# Editing a minibinder against Pediococcus acetyl-CoA carboxylase

The starting design was an 83-residue minibinder set against acetyl-CoA carboxylase from Pediococcus, possibly a single domain of the enzyme.

Target sequence: MNKQQELTLINQRIETLFNVSKFNTQFWIVIVNDIYDHSYNIFFSEQRRGQRERSIPIHTLEKYTLIDLEEIVRGLQQRWKFTIKFIQFENQLWPTSQKVIQKKRRRDE

Starting design: DIDIDFLKRVFNSDEVKDALRKKEAGIFVFIDDDGNEVVVELDNGDIFFRDEGDGRARVYAKIRVRVRGEEETVYFSFRIRLR

The binder's strands 3 and 4 lay across the target's sheet around P57, while strand 5 made backbone hydrogen bonds to target D34 and Q88. Side chains from the binder's helix 1 and strand 5 gathered around Y36 in a target loop. All structures and binding effects here were computed, not measured, and may be mistaken.

Each design was made by editing the running best, and only predicted improvements were carried forward.

## Y60S

According to the prediction, Y60S made the binder much worse at holding the target. Binder Y60, on strand 4, had rested against target N41, F43 and P57 and hydrogen-bonded to target T60. With serine, the binder could not be placed reliably, probably because so small a side chain left that patch uncovered.

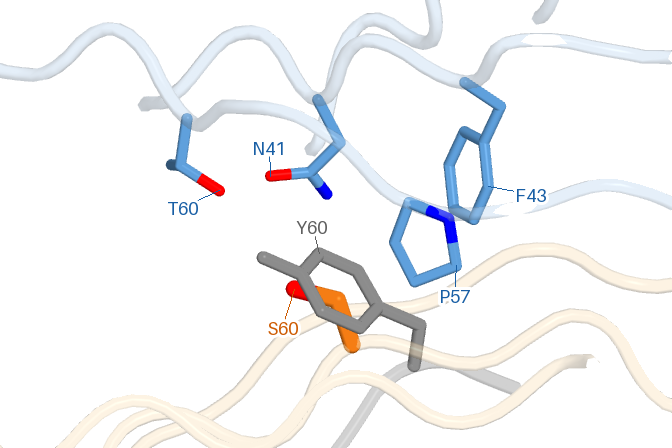
Y60S beside target N41, F43, P57 and T60, with the old side chain in gray, the new one in orange and target residues in blue. In every panel, a dashed line is a polar contact in that particular model; the text goes by what most predictions agree on, which may be fewer bonds.

## R50W, R58Y, T73Q and S77N

With R50W, R58Y, T73Q and S77N applied, binding was presumably much reduced. No dependable bound arrangement emerged. Binder R58 had formed salt bridges with target D37 and E62, which tyrosine cannot do, and binder S77 had hydrogen-bonded to target D34 and N41. Binder R50 had lain against target P57 and I58, while T73 had no lasting partner. No single edit could be blamed.

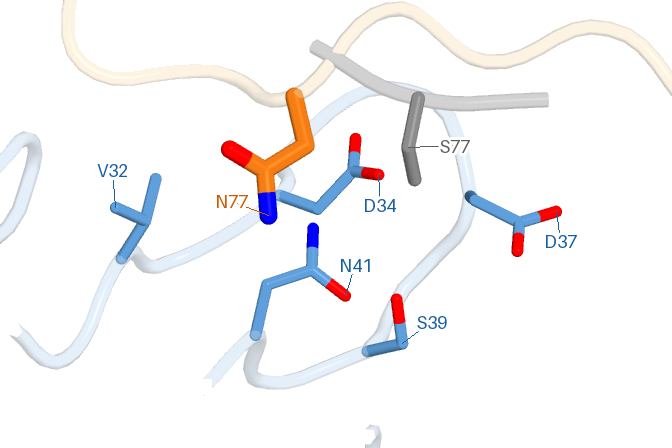
S77N, with the variant laid onto the earlier design's pose, near target V32, D34, D37, S39 and N41.

## Y75W

Predicted affinity for the target improved after Y75W. On strand 5, tyrosine had touched target V32, I87 and Q88. Tryptophan kept the contacts with V32 and I87 and the backbone hydrogen bond to Q88, and also reached target F43. Its larger ring system probably covered this hydrophobic patch more fully. The design became the running best.

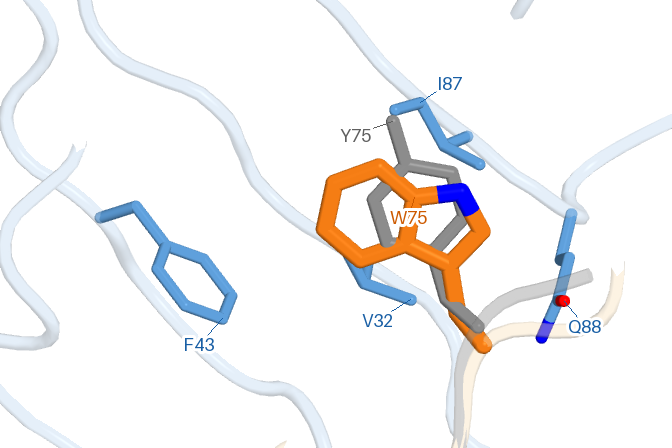
Y75W among target V32, F43, I87 and Q88.

## I4V

With I4V, modelled binding improved relative to the running best. This helix 1 position leaned on target Y36 both before and after, so the contacts did not explain the gain. Valine, one carbon smaller, may simply have fitted more comfortably. I4V was carried forward with Y75W.

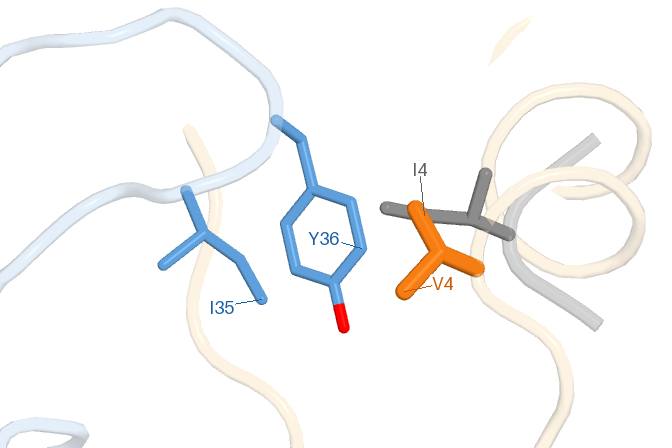
I4V next to target I35 and Y36.

## V4Y, F48L, R58Y and Y60L

In this model, V4Y, F48L, R58Y and Y60L appeared to leave the binder far worse at binding the target. Binder Y58 hydrogen-bonded to target N41 and T60 but lacked arginine's salt bridges, and binder L48 lost touch with target F43 and S55. Binder L60 kept the tyrosine's neighbours without its hydrogen bond.

The whole binder shifted, gaining salt bridges to target R52 and R54 while its L7, K8 and F11 came away from target Y36. The new contacts apparently did not make up for the old.

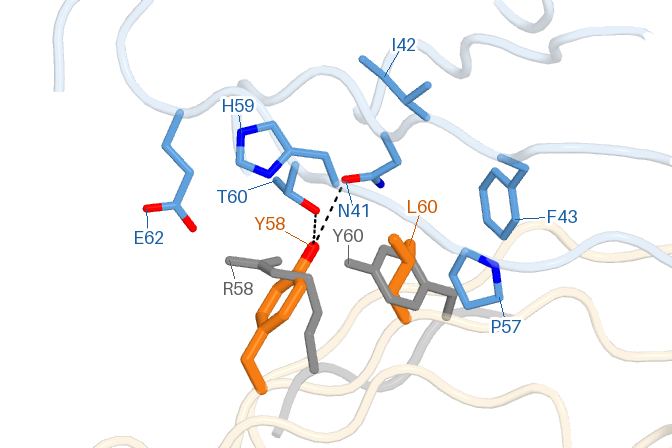
Y60L and R58Y near target N41, F43, P57, T60 and E62.

## D46L, F48A, F76L and S77T

The computed result for D46L, F48A, F76L and S77T pointed to a large loss in affinity. The binder's placement became uncertain. The edits removed an acid paired with target R52, a ring lying over target F43, S55 and P57, and another ring against target Y36. Those losses may have added up, and the effect of S77T could not be separated from them.

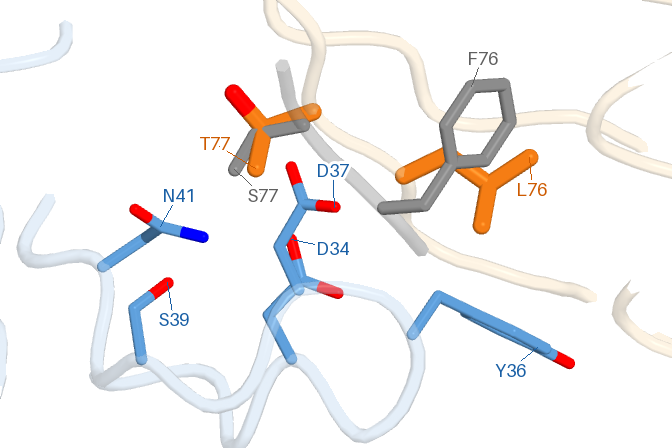
S77T and F76L with target D34, Y36, D37, S39 and N41.

## K8S, F11H, Y60N and R79G

According to the prediction, K8S, F11H, Y60N and R79G greatly weakened the binder's hold. No convincing complex was found. Binder K8 and F11 had flanked target Y36, and binder R79 had paired with target E62. Losing the ring at binder position 60 was a likely contributor, given the result for Y60S alone.

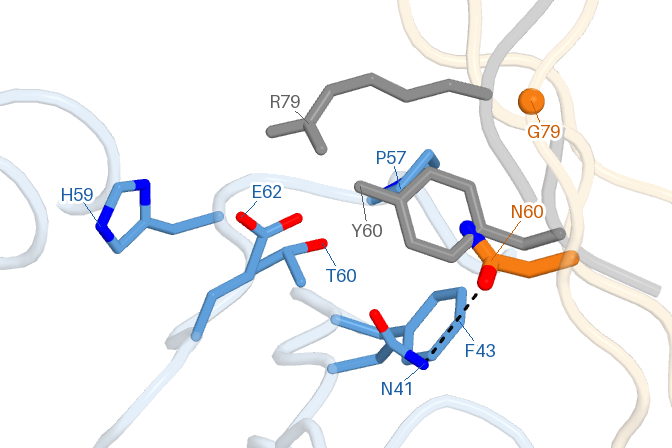
Y60N and R79G near target N41, F43, P57, T60 and E62.

## V4N, F49S, F76I and S77A

With V4N, F49S, F76I and S77A in place, binding was presumably far weaker. The binder had no well-defined position on the target. Its V4 and F76 had both met target Y36, while its F49 had only grazed target P57. A more polar surface beside Y36 and the loss of the binder's S77 hydroxyl were both plausible costs.

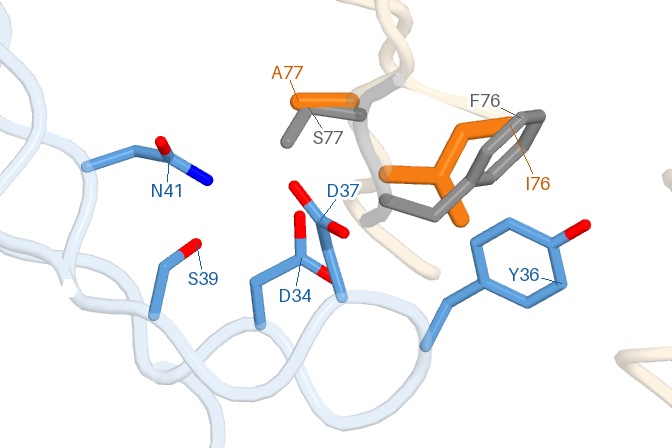
S77A and F76I beside target D34, Y36, D37, S39 and N41.

## A25S, R50L and Y60F

Predicted affinity after A25S, R50L and Y60F was improved. On strand 3, binder L50 kept the arginine's contacts with target P57, I58 and H59 without holding a positive charge near target R13, which may have relieved a repulsion. Binder F60 still covered target N41, F43 and P57, suggesting that the ring mattered more than the lost hydrogen bond to target T60. Binder position 25, in a loop, made no lasting contact either way. All three edits entered the running best, their separate shares unknown.

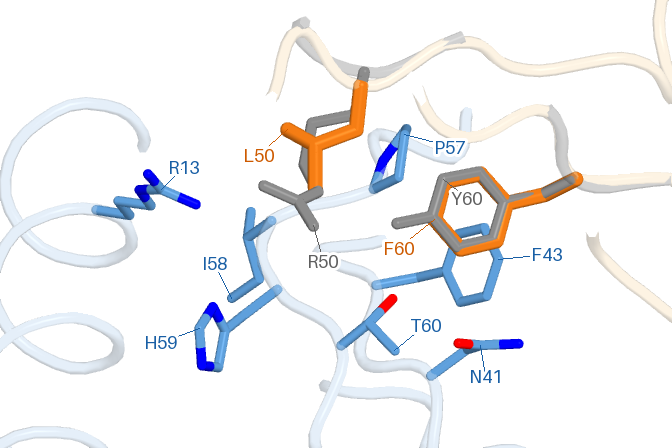
Y60F and R50L with target R13, N41, F43, P57, I58, H59 and T60.

## R21A, G45E, F48E and A57L

For R21A, G45E, F48E and A57L, computed binding improved over the running best. Binder E45, in a loop, formed a salt bridge with target R52. On strand 3, binder E48 gave up target F43 and S55 but stayed against P57 and paired with R54. Matching these target arginines with acids was a plausible source of the gain, though no edit was tested alone.

Binder positions 21 and 57 had no steady partners. Elsewhere, binder V4 reached target I35, W75 reached target V30 and K62 hydrogen-bonded to target S55, while L50 left target H59. All four edits were carried forward.

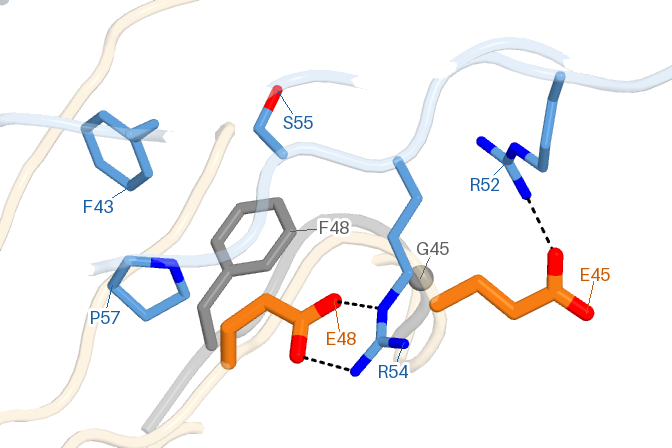
F48E and G45E near target F43, R52, R54, S55 and P57.

## K8Q, F49D, E52A and S77T

In this model, K8Q, F49D, E52A and S77T appeared to leave a much weaker binder. The edited positions explained little: binder T77 kept serine's hydrogen bonds, Q8 gained one to the backbone of target Y36, and binder positions 49 and 52 had been marginal contacts. The cost may have been indirect, since binder L50 left target I58 and binder R58 lost its bonds to target D37 and T60, with binder R79 pairing with D37 instead.

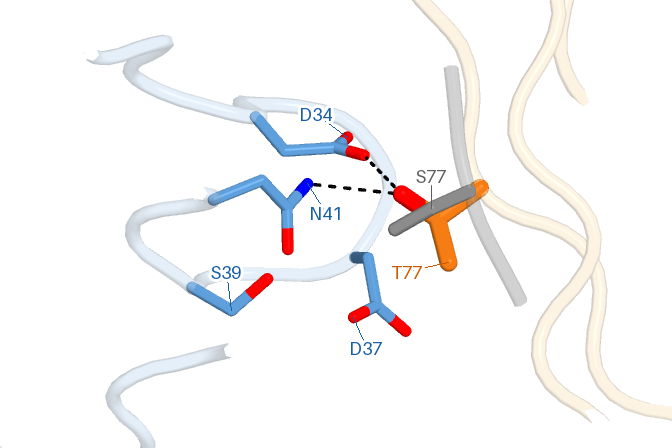
S77T among target D34, D37, S39 and N41.

## E72V

E72V probably made no real difference to affinity, going by the prediction. The glutamate on strand 5 had only brushed target R105, and valine found no steady partner, consistent with a position at the rim of the interface. The edit was not kept.

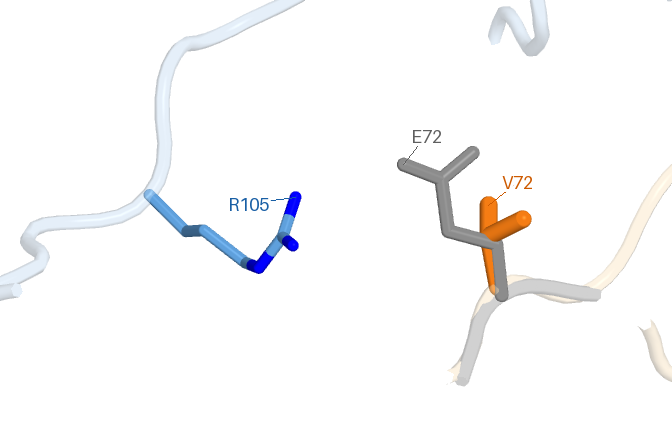
E72V and target R105.

## D43I, F60H and R79L

According to the prediction, D43I, F60H and R79L made the binder far worse at holding the target. No trustworthy arrangement remained. The edits removed the charges that had paired binder D43 with target R52 and binder R79 with target E62. Histidine, although aromatic, is smaller and more polar than phenylalanine and may have suited target F43 and P57 less well.

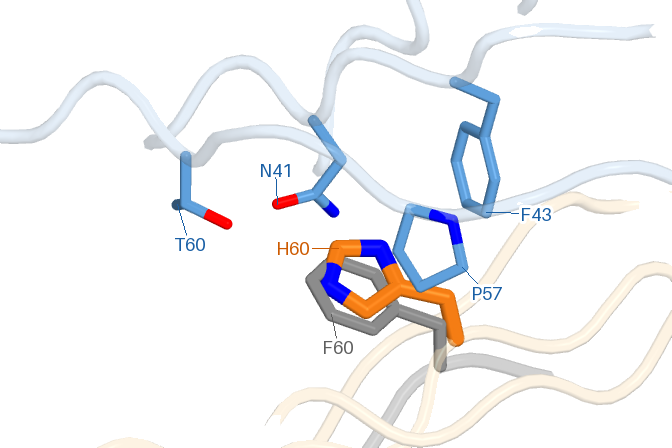
F60H beside target N41, F43, P57 and T60.

## V4P, E48S, E72R and W75T

With V4P, E48S, E72R and W75T applied, binding was expected to fall sharply. Binder T75 kept the backbone hydrogen bond to target Q88 but touched only V32 of the broad patch that tryptophan had covered. Binder S48 lost the salt bridge to target R54, and P4 scarcely reached target Y36, from which binder F76 also withdrew. Binder R72 had no steady partner. The decline probably reflected several of these losses together.

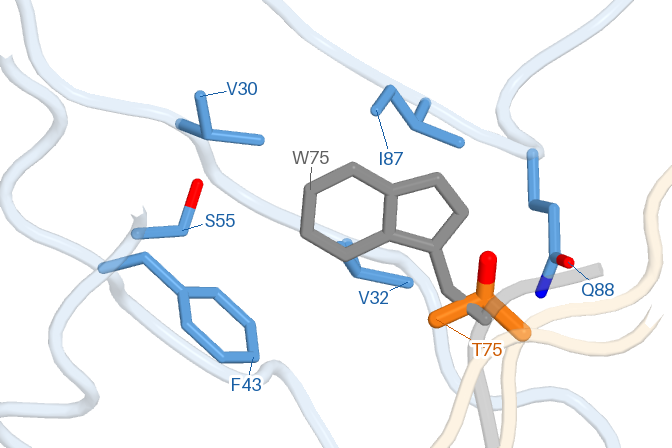
W75T with target V30, V32, F43, S55, I87 and Q88.

## V4M

Modelled affinity after V4M was reduced. Methionine touched target I35 and Y36 just as valine had, but farther away binder L50 lost target I58 and binder K62 lost its hydrogen bond to target S55. The longer side chain may have nudged the binder out of its best fit, in keeping with the earlier preference for valine over isoleucine. V4 stayed.

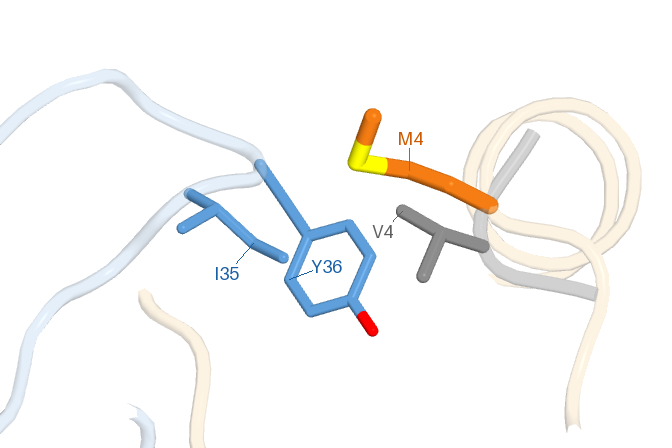
V4M next to target I35 and Y36.

## E72L

With E72L, predicted binding stayed about level with the running best. Like valine, leucine gave up the faint contact with target R105 and added none, again suggesting that this position contributed little. The binder kept E72.

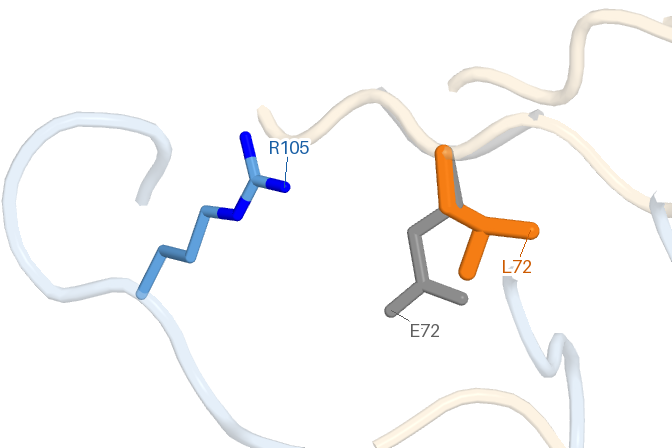
E72L and target R105.

## F60T, S77E and F78R

In this model, F60T, S77E and F78R appeared to weaken binding severely. The binder could not be positioned with confidence. F60T removed the ring over target F43 and P57, while S77E put a longer, acidic side chain where serine had bonded to target D34, possibly causing repulsion. Binder F78 had only skimmed target D37, and the role of its replacement was unclear.

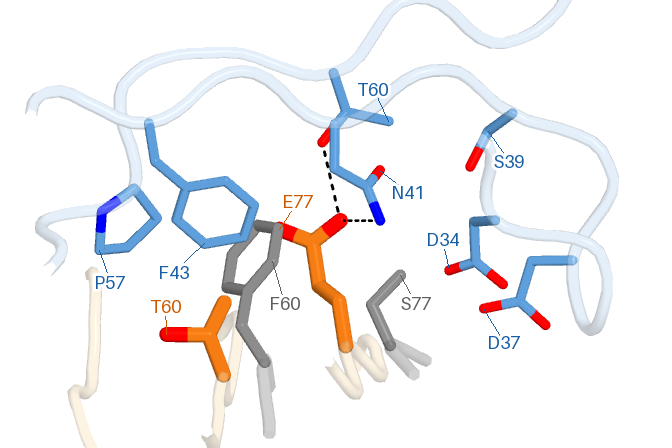
S77E and F60T near target D34, D37, N41, F43 and P57.

## F11E, F49Y, K62M and E72V

The prediction for F11E, F49Y, K62M and E72V read as a large loss in affinity. Binder position 11 no longer met target Y36, and M62 could not replace lysine's hydrogen bond to target S55. Packing against target V30, R54 and I58 also fell away. Since E72V alone had been neutral and binder Y49 still grazed target P57, F11E and K62M were the likelier causes.

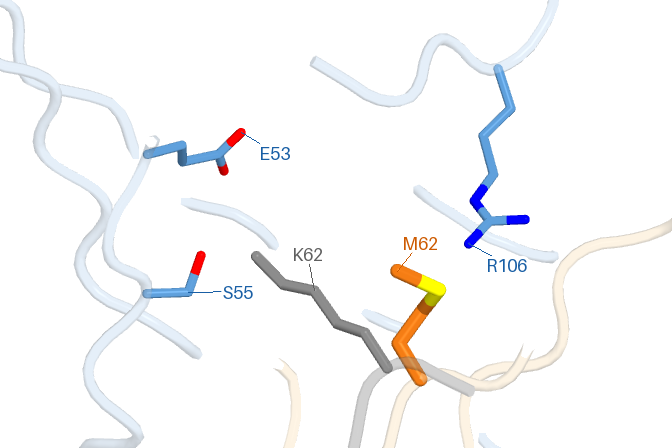
K62M with target E53, S55 and R106.

## D46Q, F49Q, K62I and F76Q

According to the prediction, D46Q, F49Q, K62I and F76Q left the binder much less able to hold the target. No reliable complex resulted. The edits removed a charge facing target R52, a hydrogen-bond donor to target S55 and a ring against target Y36, any of which could have mattered. Binder F49 had hardly met the target, so any cost there may have involved the binder's own fold.

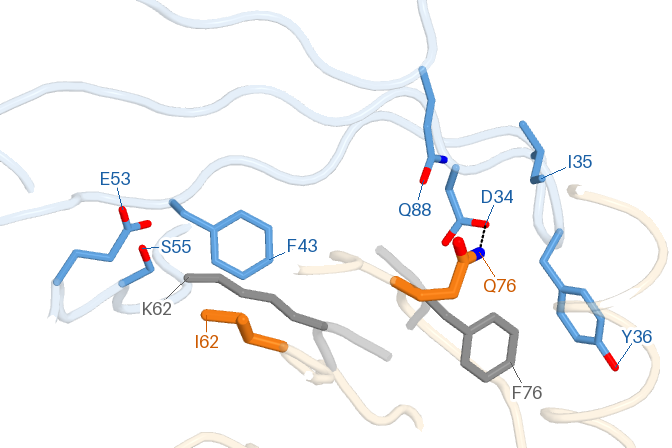
F76Q and K62I near target I35, Y36, F43, E53 and S55.

## The design with I4V, R21A, A25S, G45E, F48E, R50L, A57L, Y60F and Y75W

The overall best design carried these nine edits. It was predicted to bind far better than the starting design, with a confidently modelled interface.

Final design: DIDVDFLKRVFNSDEVKDALAKKESGIFVFIDDDGNEVVVELDNEDIEFLDEGDGRLRVFAKIRVRVRGEEETVWFSFRIRLR

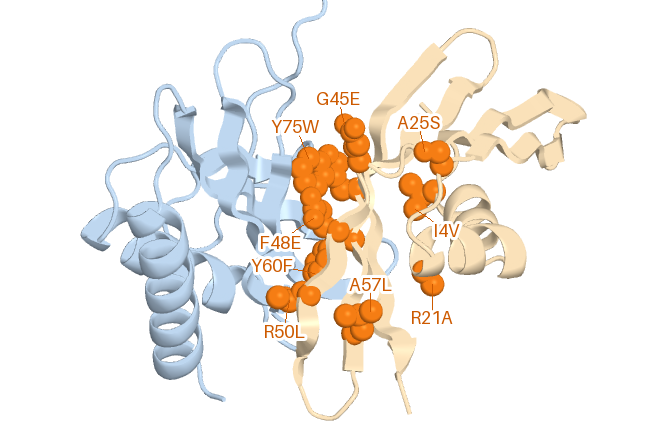
The whole final complex, with the target in pale blue, the binder in pale orange and side chains that differ from the start as orange spheres.

## What the predictions favored

The predictions favored large rings over the target's sheet: tryptophan at binder position 75 against target V30, V32, F43 and I87, and phenylalanine or tyrosine at position 60 over target N41, F43 and P57. Around target Y36, they favored a hydrophobic cluster of binder L7, F11, V74 and F76, with a compact valine at position 4. Single edits supported the choices at positions 4, 60 and 75, while the rest relied on contacts and combined edits.

Charges in the best design largely complemented the target. Binder acids at 43, 45, 46 and 48 faced target R52 and R54, binder arginines at 58 and 79 faced the acidic patch of target D37 and E62, and neutral L50 replaced a positive charge near target R13. Binder S77 hydrogen-bonded to target D34 and N41, and binder K62 to target S55. Position 72 tolerated valine or leucine without benefit.

The changes to avoid, on these predictions, were small or polar replacements for the binder's rings at 11, 60, 75 and 76, a longer side chain at 4, and combinations that stripped away salt bridges or replaced S77.